# Reading a nanobody interface on a bacterial DUF1330 protein

The target, a bacterial DUF1330 domain-containing protein: MPAYVVITREKTRNQAQLDQYKELAPASFKDHPVVFRARHGRQEVLEGAASENILILEFPSYEEAQAWYQSQEYQEASKHRFQGGDYRIILTEGISAS

The starting nanobody: EVQLLESGGGEVQPGGSLRLSCAASGFTLSDYLMSWYRQAPGKQREWVSIISRKGRTLYAESVKGRFTISRDNAKNTLYLQMSSLRAEDTAVYYCARYDGDGENDTRGKIRLYWGQGTLVTVKP

This is the structural model for those sequences.
């Protein structure tokens, strides 16, 4: 069962901190087979809270997504994300494709 | 040909200091994310520290405040200054270069190029 991590940024608070996060976070993928399903694309908030950006990551399993999120490399980089902006990050189980 | 050669390991007393070096050849060190990893006997290799292309750094919690990653671009050399060393810091230390950045449209793959390692032993 694939899994998806849906990442939205509702507000930028400190661009310098976000720049550090963006520079450092890609290293966290080294041991995790991630596929980007939405990245830097056109977006529109049809209903609900504002969103400045959306990223959808696909992982081979729920457990692999958890391992990535909990990795030291990602957690250390994510401290800049917490300082840099207001995010909502949801991990969800997907459906097997045929 | 890409090569990474670690040096500077050795035996040290608890509370002591060492500086590890990683001489890079075949590429410009500052064009890549670079890191230190370590592997204690019977353990999996673990991340220690990273330095980005722009010189930004991160540290594993276990070494924060005791280790400093740096580089000398003129010498094409990465460093790890270790202080307040403890028995649990005993390991083979590896320099690594990250290859790839996850910027492709559908896949974020990163490869690591490893050095041969240098042994640090902190006496009990």
């Amino acid at each position: 069962m694939p899994a998806y991590v849906v990442i939205t940024r509702e507000k930028t608070r400190n661009q310098a901190q976000l720049d550090q996060y963006k520079e450092l976070a890609p290293a966290s993928f080294k041991d995790h087979p991630v596929v980007f399903r939405a990245r830097h694309g056109r977006q529109e908030v049809l209903e609900g809270a504002a969103s400045e950006n959306i990223l959808i990551l696909e992982f081979p399993s729920y457990e692999e997504a958890q391992a990535w999120y909990q990795s030291q490399e990602y957690q250390e980089a994510s401290k800049h994300r917490f300082q840099g902006g207001d995010y909502r990050i949801i991990l969800t189980e997907g459906i097997s494709a045929s | 040909e890409v090569q990474l050669l670690e040096s500077g390991g050795g035996e040290v007393q608890p509370g002591g200091s060492l500086r590890l070096s990683c001489a890079a050849s075949g590429f410009t060190l500052s064009d890549y994310l670079m890191s230190w990893y370590r592997q204690a006997p019977g353990k999996q290799r673990e991340w220690v520290s990273i330095i980005s292309r722009k010189g930004r750094t991160l540290y594993a919690e276990s070494v924060k405040g005791r280790f400093t990653i740096s580089r000398d671009n003129a010498k094409n050399t990465l460093y790890l200054q270790m202080s307040s060393l403890r028995a649990e810091d005993t390991a083979v230390y590896y320099c690594a270069r990250y290859d790839g950045d996850g910027e492709n449209d559908t896949r974020g793959k990163i490869r690591l190029y490893w050095g041969q390692g240098t042994l640090v032993t902190v006496k009990p």

The site spanned two helical stretches of the target, around Glu23 and Glu76, and a strand carrying Phe36. The nanobody's CDR2 loop sat against target Glu23 and Leu24, its framework met the Glu76 helix, and CDR3 reached from target Ala27 to Arg39. Numbering is sequential along each chain and follows no antibody scheme.

All structures and binding effects here were computed, not measured, and may be mistaken. Each candidate was compared with the parent sequence, the best nanobody up to that point, and only improvements were carried forward.

## 1. Positions 107 and 108

The first candidate put lysines in place of Arg107 and Gly108, which both grazed target Val34 and Phe36. It was predicted to perform far worse than the parent sequence. No reliable pose emerged, so contacts could not explain the loss or separate the substitutions.

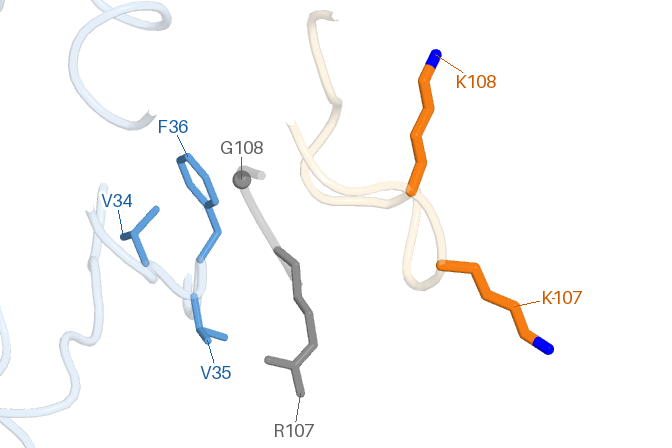
Lysines in place of Arg107 and Gly108, overlaid on the parent pose near target Val34 and Phe36, with old side chains gray, new ones orange and target residues blue. Dashes in these pictures mark polar contacts in a single prediction; some don't hold up in repeat predictions, and the text doesn't count them.

## 2. Positions 52 and 56

Methionine went in place of Ser52 and leucine in place of Arg56. The old residues held target Glu23 by a hydrogen bond and a salt bridge, respectively. Predicted binding strength shrank sharply, and the pose became uncertain. Removing two polar partners from one carboxylate may have been responsible.

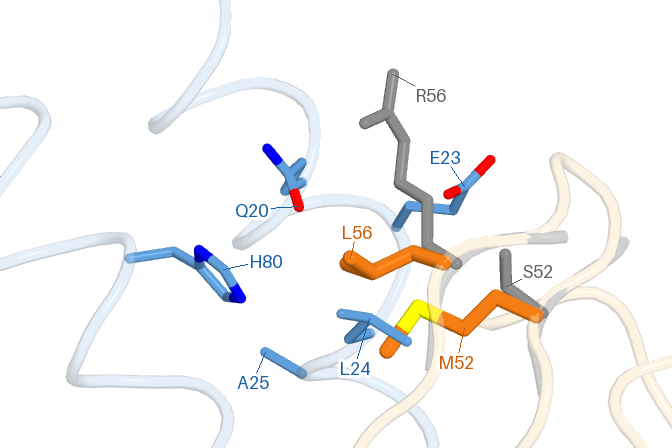
Methionine and leucine in place of Ser52 and Arg56, overlaid on the parent pose near target Glu23.

## 3. Positions 52 and 107

This candidate had lysine in place of Ser52, the partner of target Glu23, and leucine in place of Arg107, beside the target strand. Modelled affinity moved steeply downward, with no dependable pose. Lysine complements glutamate's charge but may have been too long here, though its effect was not isolated.

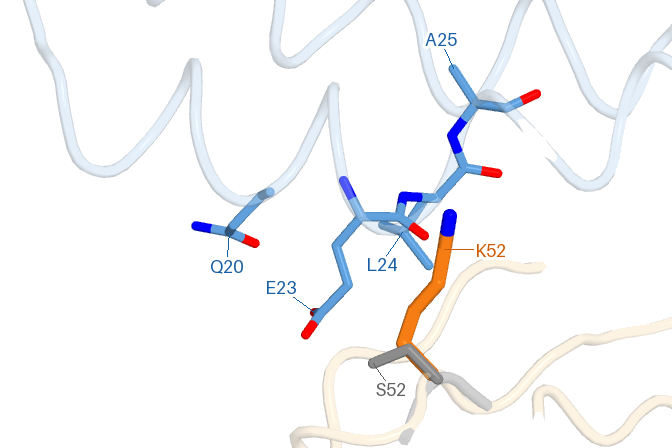
Lysine in place of Ser52, overlaid on the parent pose near target Glu23 and Leu24.

## 4. Position 112

Tryptophan went in place of CDR3's Leu112, which rested against target Lys30. Expected affinity sank below that of the parent sequence. The ring reached target Ala27 and Lys30, while nanobody Tyr98 lost both, suggesting that the bulkier residue displaced a useful neighbour.

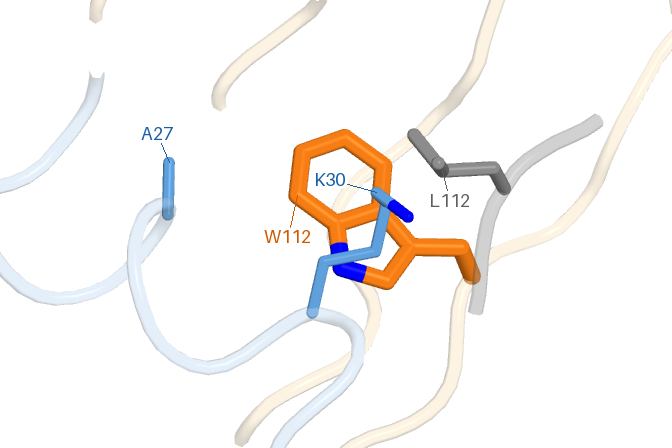
Tryptophan in place of Leu112, with target Ala27 and Lys30.

## 5. Position 56

Tyrosine went in place of Arg56, which lay across target Gln20, Glu23 and Leu24. The variant was predicted to perform better and became the parent sequence. Tyr56 covered the same residues without the salt bridge to Glu23, so a flat ring against this helix apparently outweighed the charge pair.

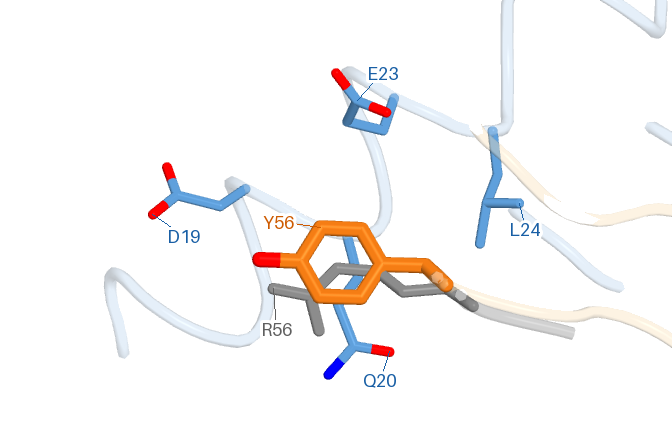
Tyrosine in place of Arg56, with target Gln20, Glu23 and Leu24.

## 6. Position 33

In CDR1, lysine went in place of Leu33, which touched target Ala27. Computed binding strength shrank greatly, and no trustworthy pose remained. Burying a charge against alanine's methyl group was a plausible cost.

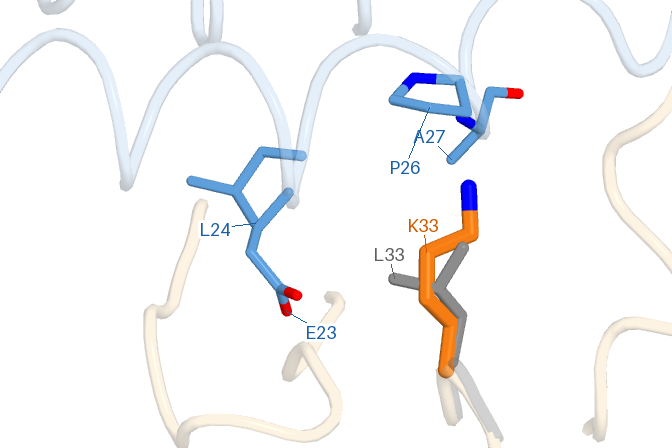
Lysine in place of Leu33, overlaid on the parent pose near target Ala27.

## 7. Positions 58 and 107

Alanine went in place of Leu58, which nestled against target Leu24, Glu76 and Ala77, and glycine in place of Arg107, which skimmed target Val34 and Val35. Predicted affinity hardly moved. Both new residues made only glancing contact, while nanobody Tyr98 gained a hydrogen bond to target Glu73. Neither original side chain appeared essential.

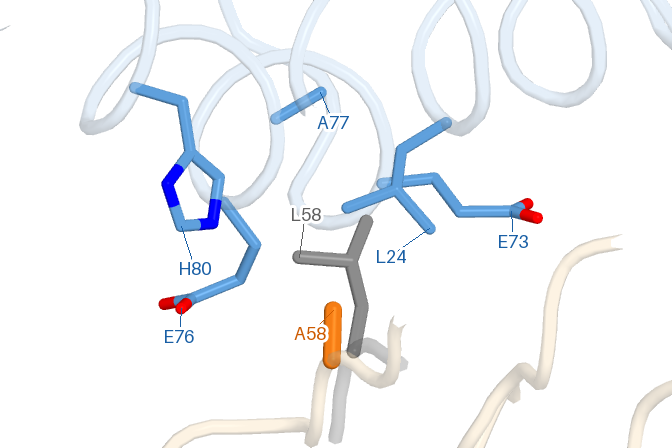
Alanine in place of Leu58, with target Leu24, Glu76 and Ala77.

## 8. Position 53

Lysine went in place of Arg53, which had a backbone hydrogen bond with target Glu23. Expected affinity stayed about level with the parent sequence. Lys53 only brushed Glu23, suggesting that the bond contributed little.

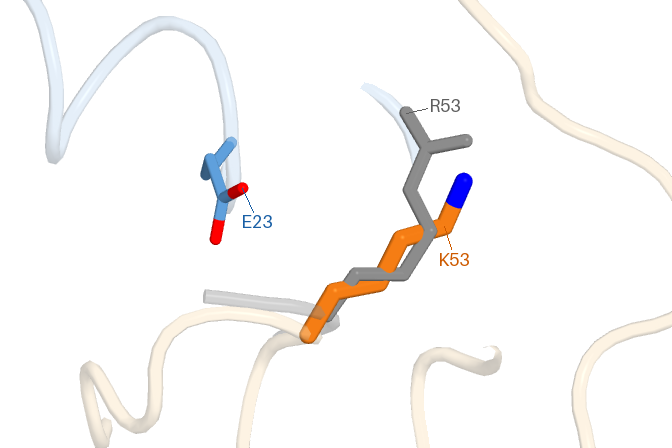
Lysine in place of Arg53, with target Glu23.

## 9. Position 106

Next came leucine in place of Thr106, then in light contact with target Val34. The variant was predicted to perform on par with the parent sequence. Leu106 made a backbone-to-backbone hydrogen bond with target Phe36, as threonine had in the starting design, so the side chain probably mattered little.

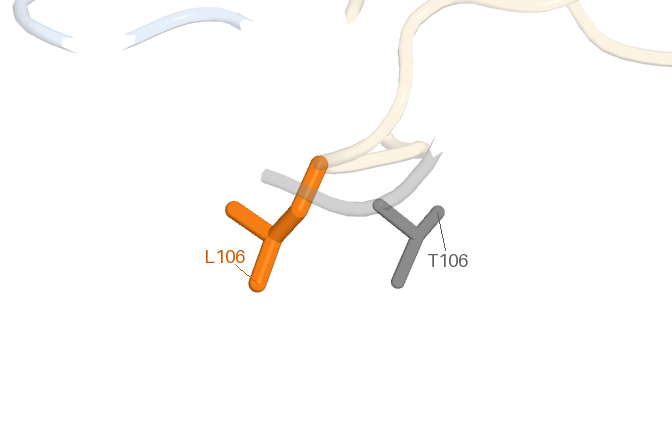
Leucine in place of Thr106, with no target residue near enough to draw.

## 10. Positions 52 and 58

Isoleucine went in place of Ser52, beside target Glu23, and proline in place of Leu58, which bridged the target's helices. Modelled binding strength shrank drastically, leaving no credible pose. Isoleucine lacks serine's hydroxyl and proline restricts the backbone, so either could have disrupted CDR2.

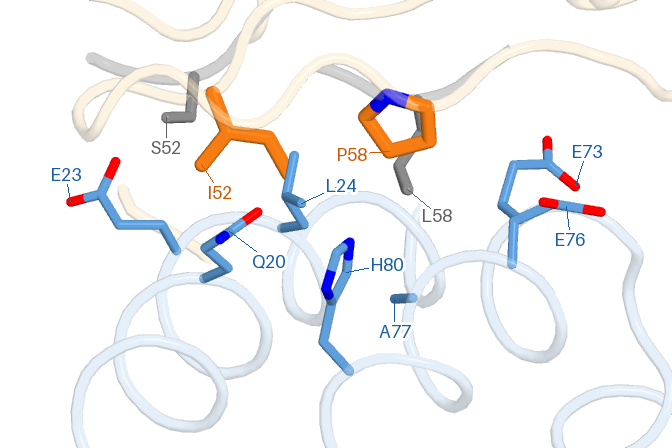
Isoleucine and proline in place of Ser52 and Leu58, overlaid on the parent pose near target Glu23, Leu24 and Glu76.

## 11. Positions 53 and 104

Lysine in place of Arg53, a backbone partner of target Glu23, was paired with histidine in place of Asn104, which grazed target Arg39. Computed affinity was essentially unmoved. His104 gained a backbone hydrogen bond with Arg39 while position 53 lost its own, and neither seemed decisive.

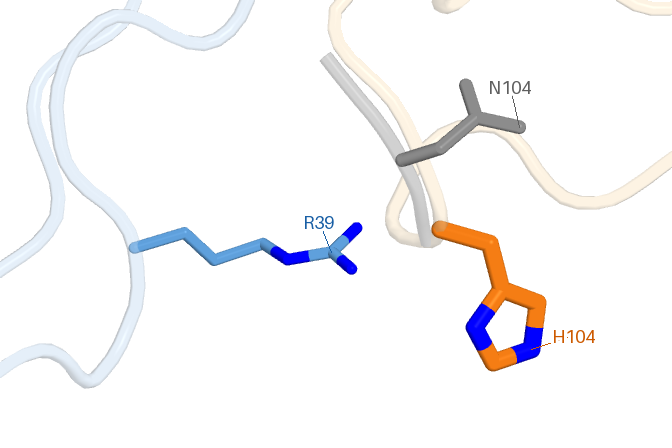
Histidine in place of Asn104, with target Arg39.

## 12. Positions 100 and 102

Phenylalanines went in place of Gly100, which had no lasting target contact, and Gly102, which had a backbone hydrogen bond with target Arg39. Expected affinity rose, making this the new parent sequence. Phe100 met target Pro26, while Phe102 kept the bond and covered target Pro26, Phe29 and Phe36. Burying this nonpolar surface likely helped, though neither ring was added alone.

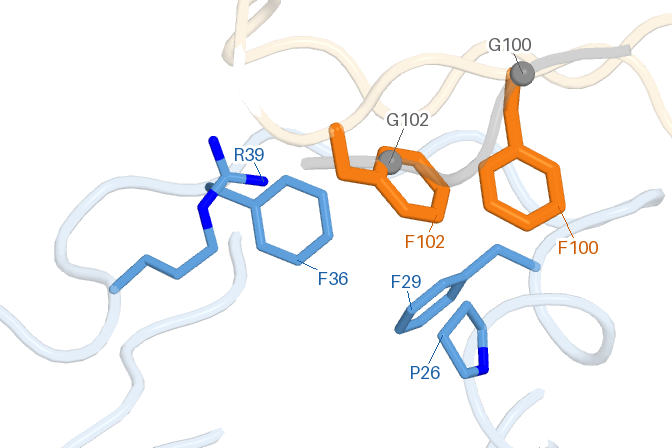
Phenylalanines in place of Gly100 and Gly102, with target Pro26, Phe29, Phe36 and Arg39.

## 13. Position 52

Aspartate went in place of Ser52, still hydrogen-bonded to target Glu23. The variant was predicted to perform far worse than the parent sequence. Asp52 set a negative charge beside Glu23, and nanobody Arg53 and Lys54 lost their backbone bonds to that residue. Repulsion and lost hydrogen bonds probably outweighed a new salt bridge from Arg53.

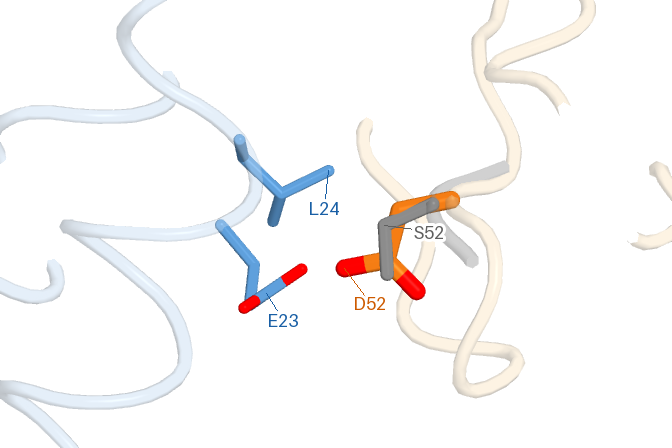
Aspartate in place of Ser52, with target Glu23 and Leu24.

## 14. Positions 59 and 98

Lysine went in place of Tyr59, which skimmed target Glu76, and phenylalanine in place of Tyr98, which leaned on target Ala27 and Lys30. Predicted binding strength held about steady. Both positions kept their contacts, suggesting that Tyr98's hydroxyl was dispensable.

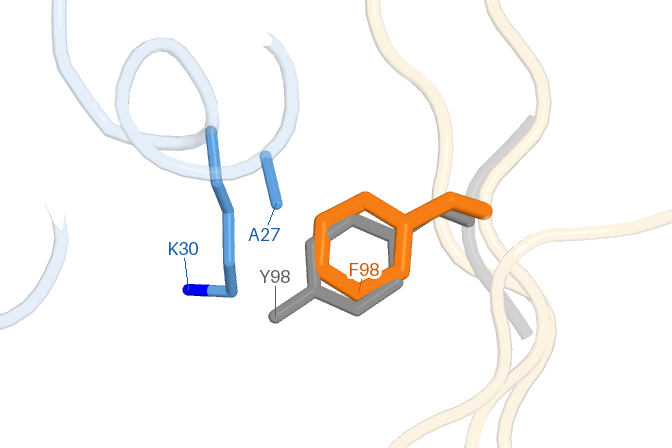
Phenylalanine in place of Tyr98, with target Ala27 and Lys30.

## 15. Positions 57 and 102

Tryptophan went in place of Thr57, which brushed target Leu24, and isoleucine in place of Phe102, which covered target Pro26, Phe29 and Phe36. Modelled affinity scarcely moved. Trp57 stayed peripheral, and Ile102 kept only the backbone bond with target Arg39. The ring at 102 may have been optional, unless tryptophan compensated.

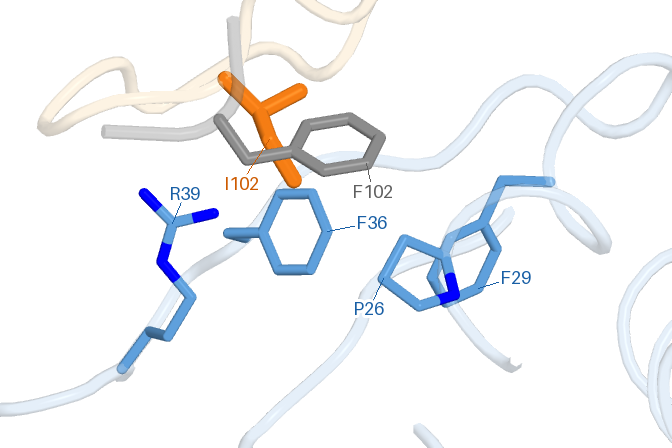
Isoleucine in place of Phe102, with target Pro26, Phe29, Phe36 and Arg39.

## 16. Positions 108 and 110

Leucine went in place of Gly108, whose backbone paired with target Val34, and valine in place of Ile110, which touched target Ala27, Phe29 and Lys30. Expected affinity rose above that of the parent sequence, and both substitutions were kept. Leu108 preserved the pairing and settled against target Phe29, Val34 and Phe36, while Val110 ceded Ala27 to nanobody Phe100. Fuller hydrophobic packing was the likely benefit of the pair.

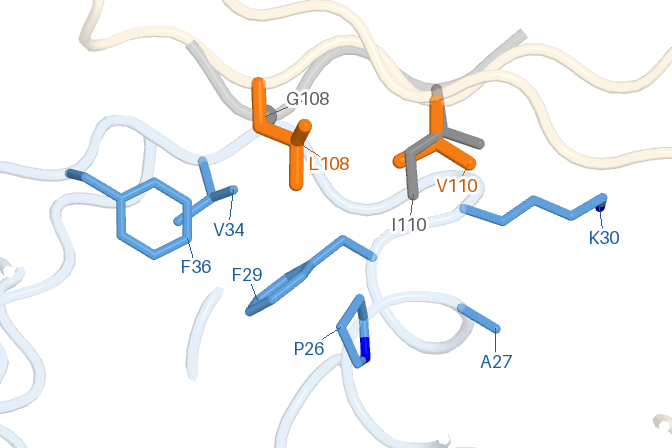
Leucine and valine in place of Gly108 and Ile110, with target Phe29, Lys30, Val34 and Phe36.

## 17. Position 58

Phenylalanine went in place of Leu58, which contacted target Leu24, Glu76 and Ala77. The variant was predicted to perform worse than the parent sequence. The ring met target Gln20, Leu24 and His80, while nanobody Tyr56 lost contact with Leu24. Since alanine had been tolerated, excess bulk was the likely problem.

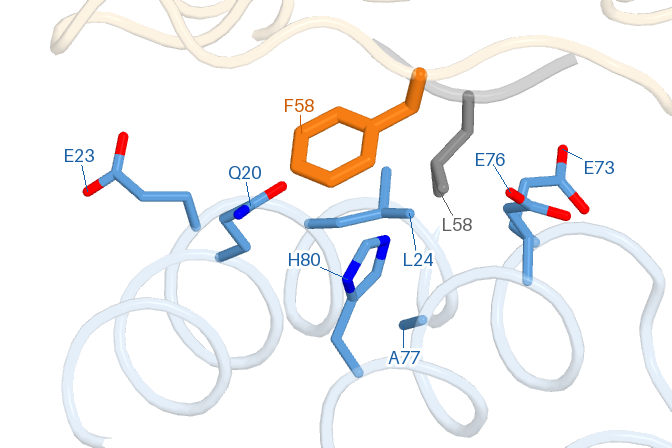
Phenylalanine in place of Leu58, with target Gln20, Leu24, Glu76 and His80.

## What this target wants from a binder

Candidate 16 ranked highest, with predicted binding far better than the start. It carried Tyr56, Phe100, Phe102, Leu108 and Val110.

Its sequence: EVQLLESGGGEVQPGGSLRLSCAASGFTLSDYLMSWYRQAPGKQREWVSIISRKGYTLYAESVKGRFTISRDNAKNTLYLQMSSLRAEDTAVYYCARYDFDFENDTRLKVRLYWGQGTLVTVKP

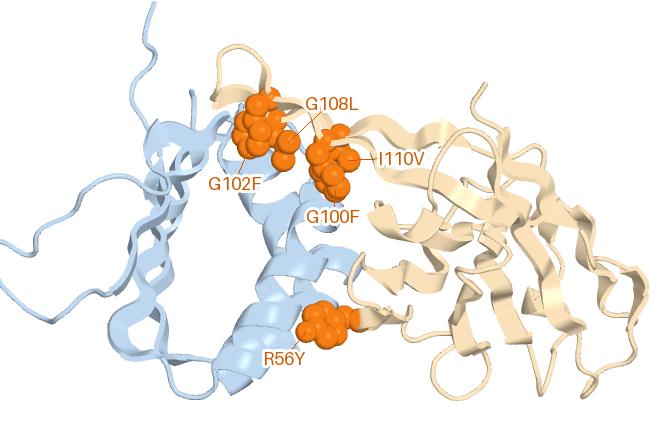
The final complex, with the target pale blue, the nanobody pale orange and side chains that differ from the start as orange spheres.

Around target Glu23 and Leu24, the predictions favored a small, neutral hydrogen-bond donor at nanobody position 52, tyrosine at 56 and nothing bulkier than leucine at 58. Across target Pro26, Phe29, Val34 and Phe36, they favored hydrophobic CDR3 side chains at 100, 102, 108 and 110, supported by backbone pairing at 106 and 108. Those gains came in pairs, so individual shares remained uncertain.

A ring at nanobody position 98 and leucine at 112 suited the surface around target Lys30. Framework Tyr37 also met Lys30, and framework Trp47 and Lys64 met the Glu76 helix, but these were never varied.

The predictions disfavored aspartate at 52, lysine at 33, phenylalanine at 58 and tryptophan at 112, as well as paired lysines at 107 and 108. Most consistently, they favored keeping Ser52: every candidate that replaced it ranked far lower.